# Side-chain substitutions in a minibinder for a Roadblock/LAMTOR2 domain

The target is a Roadblock/LAMTOR2 domain-containing protein from Methanosarcinales.

Target sequence: MANIQDSLSEILKELKNTGDIEASVISSNQGLVMVSDVPENVPEARLGAYTATIMGSAKTVMEEIQKNPPNMLIIRSPDAITIIMEAGKLAILSSLFRDEMNIGLVIVEMEKACRKISKILE

Starting binder sequence: SELKELEEIIKYYLNGNKEKAVELMKKLMKKVKNDPDAVKYPKAVISFMNKQAITGDPKLGFKELKKYAREHMDKEKAEELIKMVEALI

Here is the predicted structure of the unmutated complex.
Amino acid sequence: MANIQDSLSEILKELKNTGDIEASVISSNQGLVMVSDVPENVPEARLGAYTATIMGSAKTVMEEIQKNPPNMLIIRSPDAITIIMEAGKLAILSSLFRDEMNIGLVIVEMEKACRKISKILE
Amino acid sequence: SELKELEEIIKYYLNGNKEKAVELMKKLMKKVKNDPDAVKYPKAVISFMNKQAITGDPKLGFKELKKYAREHMDKEKAEELIKMVEALI
């Protein structure tokens, strides 16, 4: 029986193998990294913590304007796009890619991954 | 033809089998990547998918597809694609 960490790592490998996603992190809602597939020099623990902070702040913003909580955030910079997506009740998936024309494809790929993550953790 | 393949892709996408739609789209893009006229067909549908995925609204996706097709494709080919997609949404 594969442990949880191995199962989650396989999901990130599948995302990378789509060819559209350069890096991904699965973290808890509190920002603790469970698994990652990131470049060697990336400070993954800080990324996990910042991701949780960003999602928490986004939830507060939507609550303040009396809307449903967000389940996805898109962060666009001139040279990269990061999508942060809730993976069930316990986890957050963050993925990095470059090609803006791939946003729709990446969202579909991440939604599939999030369903798999949720099934493993819940 | 590219149009027939795109009709199938859009049907999968709208019926909720988005994973199959993405798989088929990637295969089509790879097949036509070196043909500057043929590649415009899947790019128009990708514009639809991008806007639909962000907004959740296939009518907004259709608006983006019409904009792309009319801007980049021959008029007759653009209107043929637009008519096909309009019938599916």

All structures and binding effects described here are computed and would need testing by experiment.

## Polar contacts of helices 2 and 3

The first round changes K to L at position 26 in binder helix 2, where lysine forms salt bridges with target D20 and E109 and a hydrogen bond to the target's T18 backbone. There is reason to expect much weaker binding. No reliable complex emerges, probably because leucine supplies neither a charge nor a side-chain hydrogen bond.

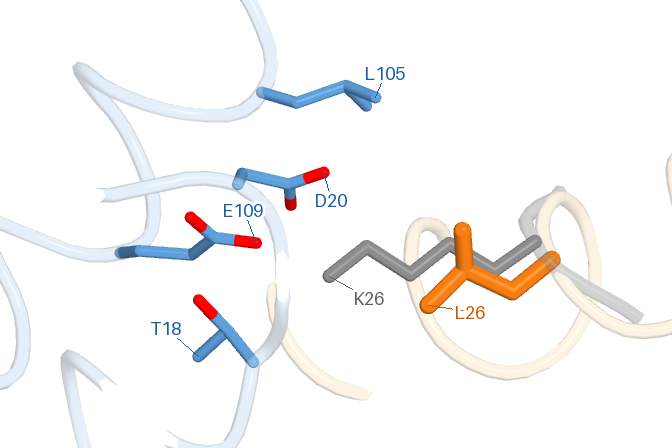
K to L at position 26, overlaid on the parent pose near target T18, D20 and E109, with the old side chain gray, the new one orange and target residues blue. These views use one predicted model apiece and draw its polar contacts as dashes; the text goes by what most predictions agree on, which may be fewer bonds.

Round 2 changes N to W at position 50 and A to D at position 53, both in helix 3. Binder N50 hydrogen-bonds to the backbone of target M101 and G104, while A53 rests against target I107. The predicted grip loosens sharply, and the binder's placement becomes uncertain. A bulky ring replacing the amide, or a charge beside isoleucine, could each be responsible.

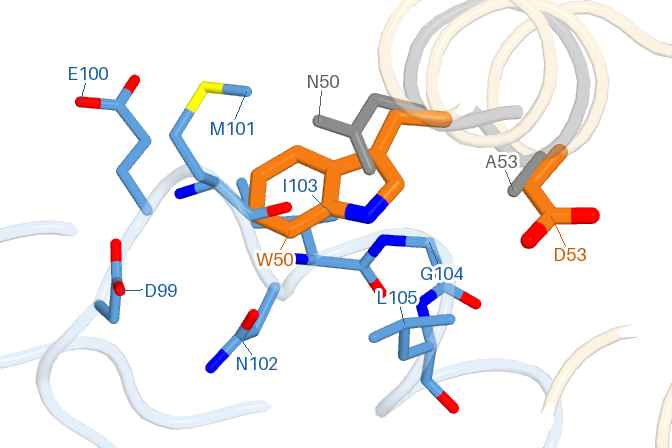
N to W at position 50 and A to D at position 53, overlaid on the parent pose beside target M101 to L105.

## Around target V108 and G104

Round 3 changes Y to W at position 13, K to A at position 18 and E to W at position 19. Binder Y13, in helix 1, grazes target V108. In helix 2, K18 lies against the same valine, and E19 contacts target K112 and forms a salt bridge with target R115. The combination appears to hurt predicted binding.

The pose shifts: W13 meets target G104, A18 stays on V108, and W19 only brushes target N17 and L105. Binder N50 and A53 gain contacts with target E100 and G104 respectively, but V22 leaves target V108, and K26 loses target T18 and E109. Removing the salt bridge to R115 may allow this slippage.

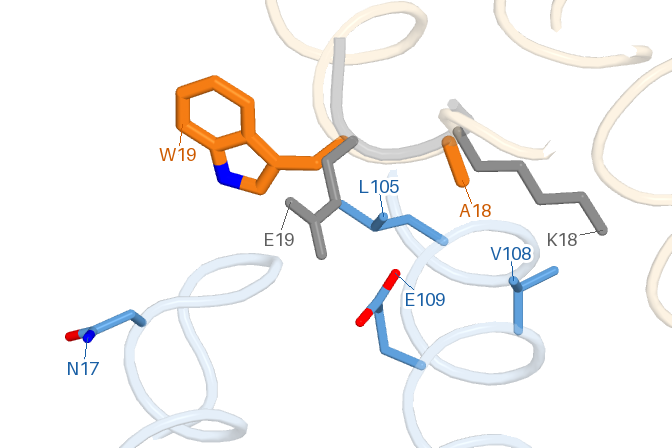
E to W at position 19 and K to A at position 18 near target N17, L105 and V108, with the old binder overlaid on the new pose.

Round 4 pairs Y to W at position 13, at the edge of target V108, with N to M at position 50, the residue bonded to the target backbone. Binding is expected to be far weaker. No dependable pose is found, plausibly because methionine cannot reproduce the amide's hydrogen bonds.

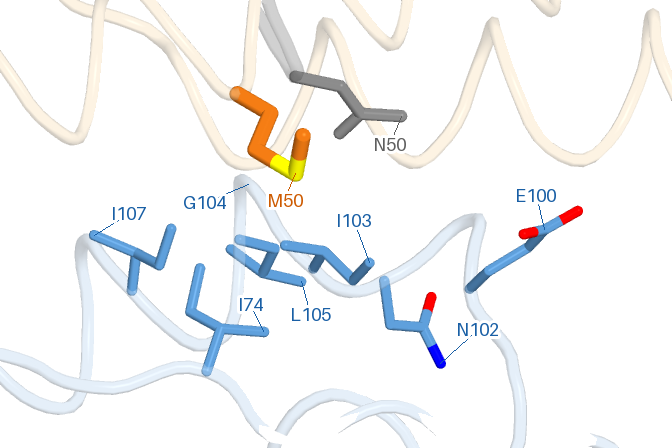
N to M at position 50 near target I103, G104 and I107.

Round 5 changes M to Q at position 29, a helix 2 residue without consistent target contact. The modelled grip loosens greatly, leaving no trustworthy pose. The contacts do not explain this, although methionine may support the binder's own fold.

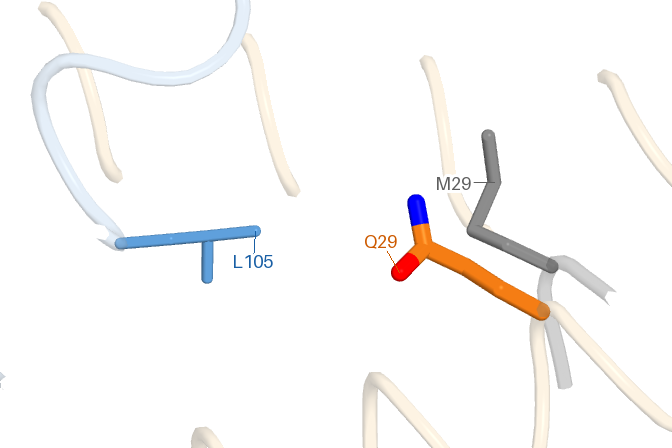
M to Q at position 29 near target L105.

Round 6 changes only N to F at position 50, the partner of the target's M101 and G104 backbone. This seems to hurt predicted binding severely. The complex is again uncertain, suggesting that a nonpolar ring cannot compensate for the lost hydrogen bonds.

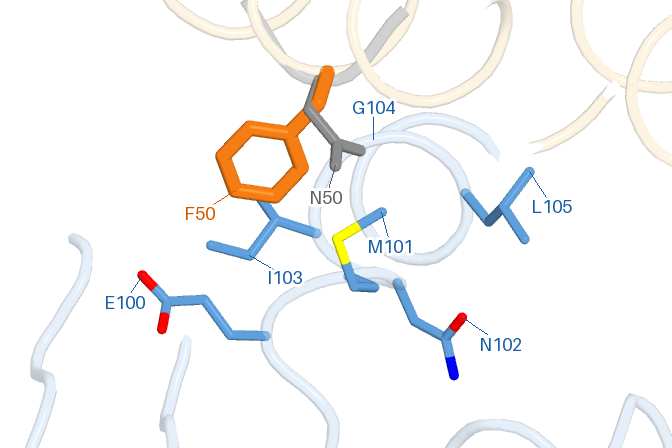
N to F at position 50, overlaid on the parent pose near target M101 and G104.

## Around target L105 and its neighbors

Round 7 combines Y to W at position 13, which skims target V108, with K to R at position 26, which engages target T18, D20 and E109. There is reason to expect stronger binding, and this variant becomes the parent sequence.

Binder W13 now sits against target V108, while R26 keeps both salt bridges and lies along target T18 and L105. Binder V22, M49 and N50 gain contacts with target E109, L105 and I103 respectively. The larger ring and the broader cationic group plausibly fill the interface better, but their contributions cannot be separated.

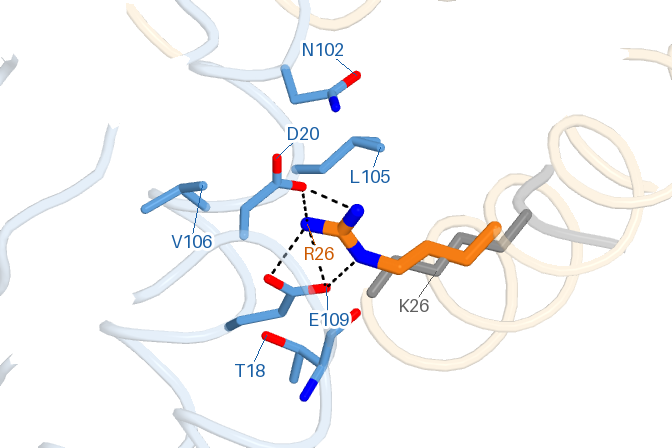
K to R at position 26 among target T18, D20, L105 and E109.

Round 8 changes V to A at position 22, I to F at position 46 and N to Q at position 50. Binder V22 touches target L105, V108 and E109, I46 touches target M101, and N50 contacts target I103 alongside its backbone bonds. The computed grip slackens drastically, with no credible pose. Lost packing at 22, crowding at 46 and a displaced amide at 50 are all possible causes.

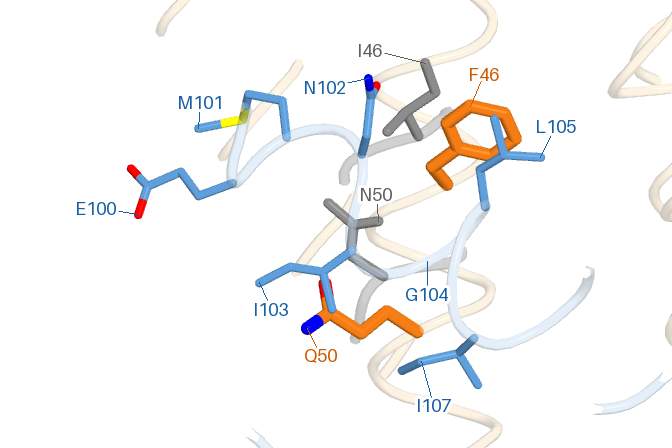
N to Q at position 50 and I to F at position 46 near target M101, I103 and G104.

Round 9 changes E to F at position 19, I to M at position 46 and M to R at position 49. The original residues contact target K112 and R115, M101, and L105 respectively. Together the substitutions appear highly damaging to predicted binding. The binder cannot be placed reliably, perhaps because a salt bridge disappears while a charge arrives beside a hydrophobic target residue.

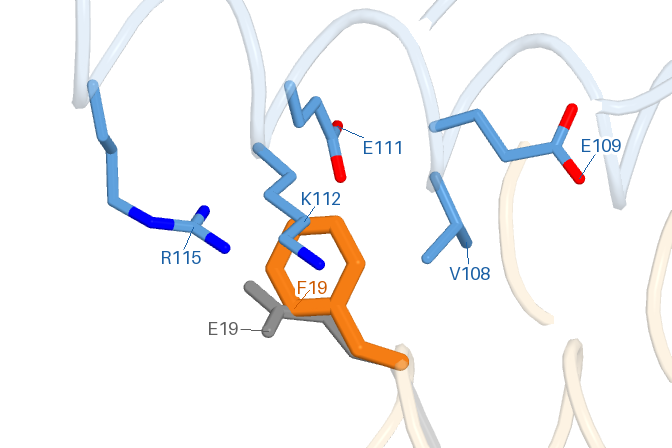
E to F at position 19, overlaid on the parent pose near target K112 and R115.

## Helix 4 and the target backbone

Round 10 changes K to E at position 59 and G to A at position 61, both in helix 4 and neither in regular contact with the target. Binding is expected to strengthen, and both substitutions enter the parent sequence. Neither new residue engages the target, and binder R26 loses its packing against target T18, so the contacts offer no explanation. Alanine may stabilize the helix better than glycine.

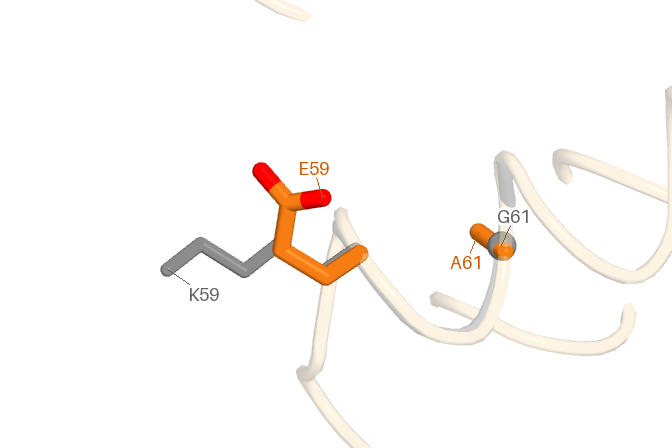
K to E at position 59 and G to A at position 61, with no target residue close enough to be drawn.

Round 11 changes N to Q at position 50 alone, where asparagine bonds to the backbone of target M101 and G104 and touches I103. The predicted grip loosens sharply, and no reliable pose remains. Glutamine retains the amide but adds a methylene, which suggests that this site demands a precise reach as well as polarity.

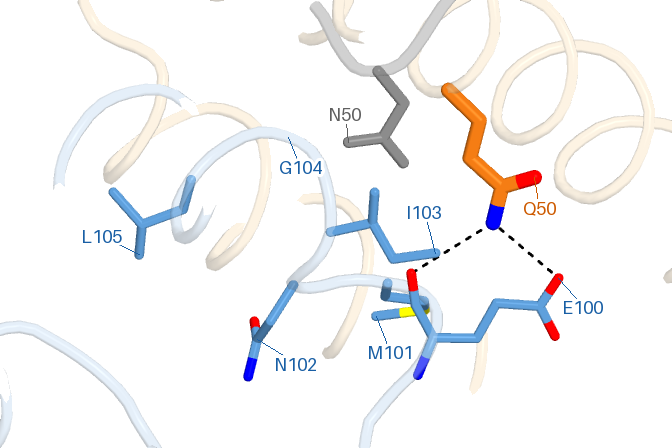
N to Q at position 50 beside target M101, I103 and G104.

Round 12 changes R to W at position 26 and N to L at position 50. In this parent, R26 bonds to the target's T18 backbone, pairs with D20 and E109, and touches L105, while N50 holds the target's M101 and G104 backbone. The pair seems very harmful to modelled binding. The complex is uncertain, consistent with disruption of both polar anchors, even though leucine is close to asparagine in size.

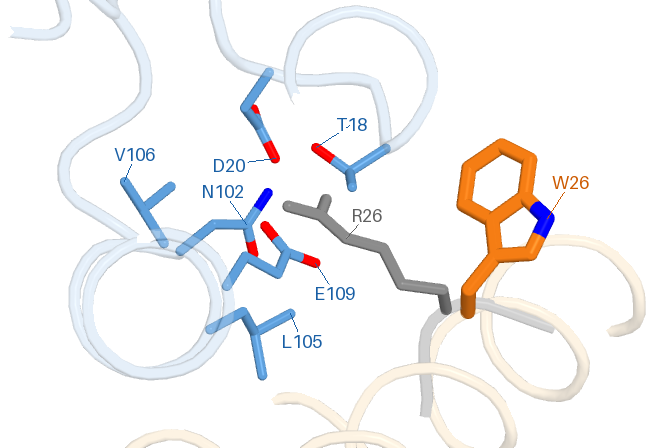
R to W at position 26, overlaid on the parent pose near target T18, D20 and E109.

Round 13 combines N to Q at position 50, beside the target backbone, with Y to F at position 68, a helix 4 residue that brushes target M101. Much weaker binding is expected, again without a dependable pose. Glutamine alone has this effect, so little can be inferred about removing the tyrosine hydroxyl.

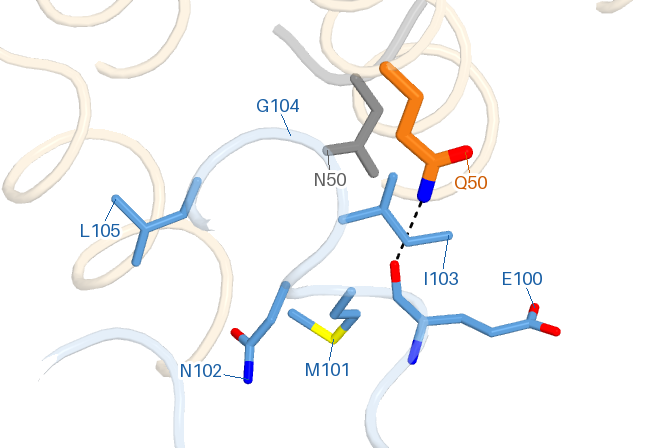
N to Q at position 50 near target M101 and G104.

## Around target M101, R115 and V108

Round 14 changes I to L at position 46, which rests on target M101 from helix 3. The computed grip tightens, and the substitution is carried forward. Leucine keeps M101 and also reaches target L105. Since the two side chains are isomers, the gain probably reflects shape, with branching farther from the backbone suiting this hydrophobic patch.

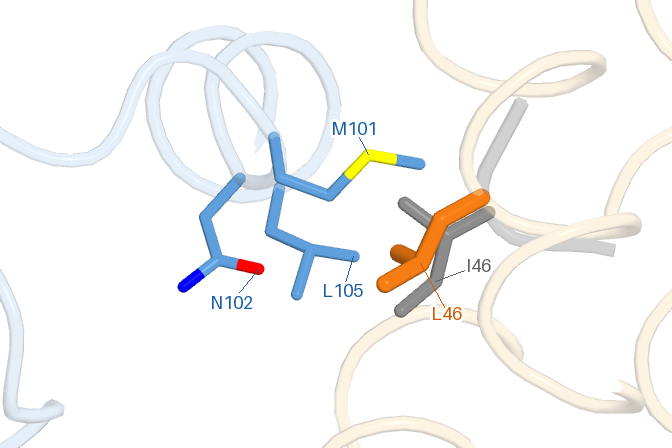
I to L at position 46 beside target M101 and L105.

Round 15 changes E to D at position 19, Y to L at position 41 and K to T at position 51. Binder E19 contacts target K112 and R115, whereas the two helix 3 residues have no persistent target contact. The set appears to help predicted binding and becomes the parent sequence.

Binder D19 preserves the K112 contact and the R115 salt bridge, L41 and T51 still lack regular target contacts, and binder K43 now meets target M101. A small adjustment of helix 3 may contribute, but no single substitution can be credited.

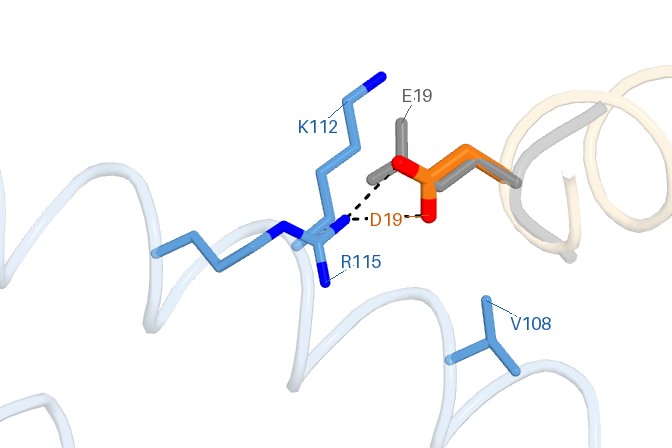
E to D at position 19 near target K112 and R115.

Round 16 changes K to L at position 18, against target V108, and L to V at position 46, against target M101 and L105. There is reason to expect far weaker binding, so the parent sequence stands. Binder L18 retains V108, but V46 reaches only M101. The shorter side chain may underfill the patch, although isoleucine also missed L105, and the contacts do not fully explain so large a decline.

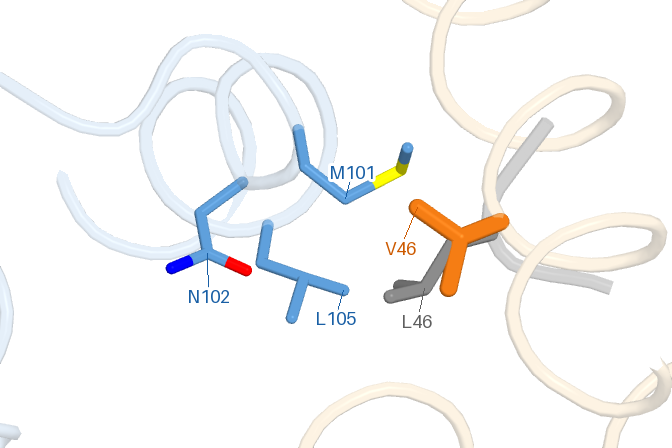
L to V at position 46 near target M101 and L105.

## The interface as a whole

The best design is that of round 15, with a confidently modelled interface and much stronger predicted binding than the start. It carries W13, D19, R26, L41, L46, T51, E59 and A61.

Final binder sequence: SELKELEEIIKYWLNGNKDKAVELMRKLMKKVKNDPDAVKLPKAVLSFMNTQAITGDPELAFKELKKYAREHMDKEKAEELIKMVEALI

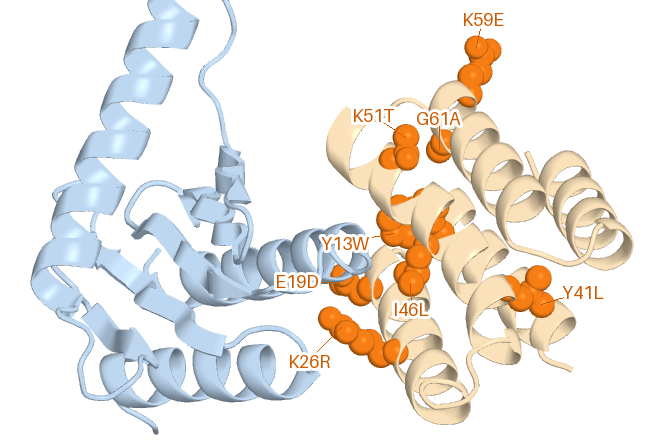
The final complex, with the target pale blue, the binder pale orange and side chains that differ from the start shown as orange spheres.

The predictions favor a hydrophobic contact surface held by specific polar anchors. Binder position 50 calls for asparagine, bonded to the backbone of target M101 and G104. Position 26 favors a long cationic side chain facing target D20 and E109, and position 19 an acid facing target R115.

Between these anchors, leucine is preferred at binder position 46, spanning target M101 and L105. In the best model, binder W13, K18 and V22 cover target V108, V22 and M25 meet target L105, and A53 and I54 meet target I107 and I103 respectively, although these contacts are not tested individually.

The predictions argue against replacing N50, even with glutamine, removing the positive charge at 26, or putting glutamine at 29 despite that position's lack of steady target contact. Aromatic residues at 19, aspartate at 53, arginine at 49 and valine at 46 also look unfavorable, though each is seen only alongside other substitutions.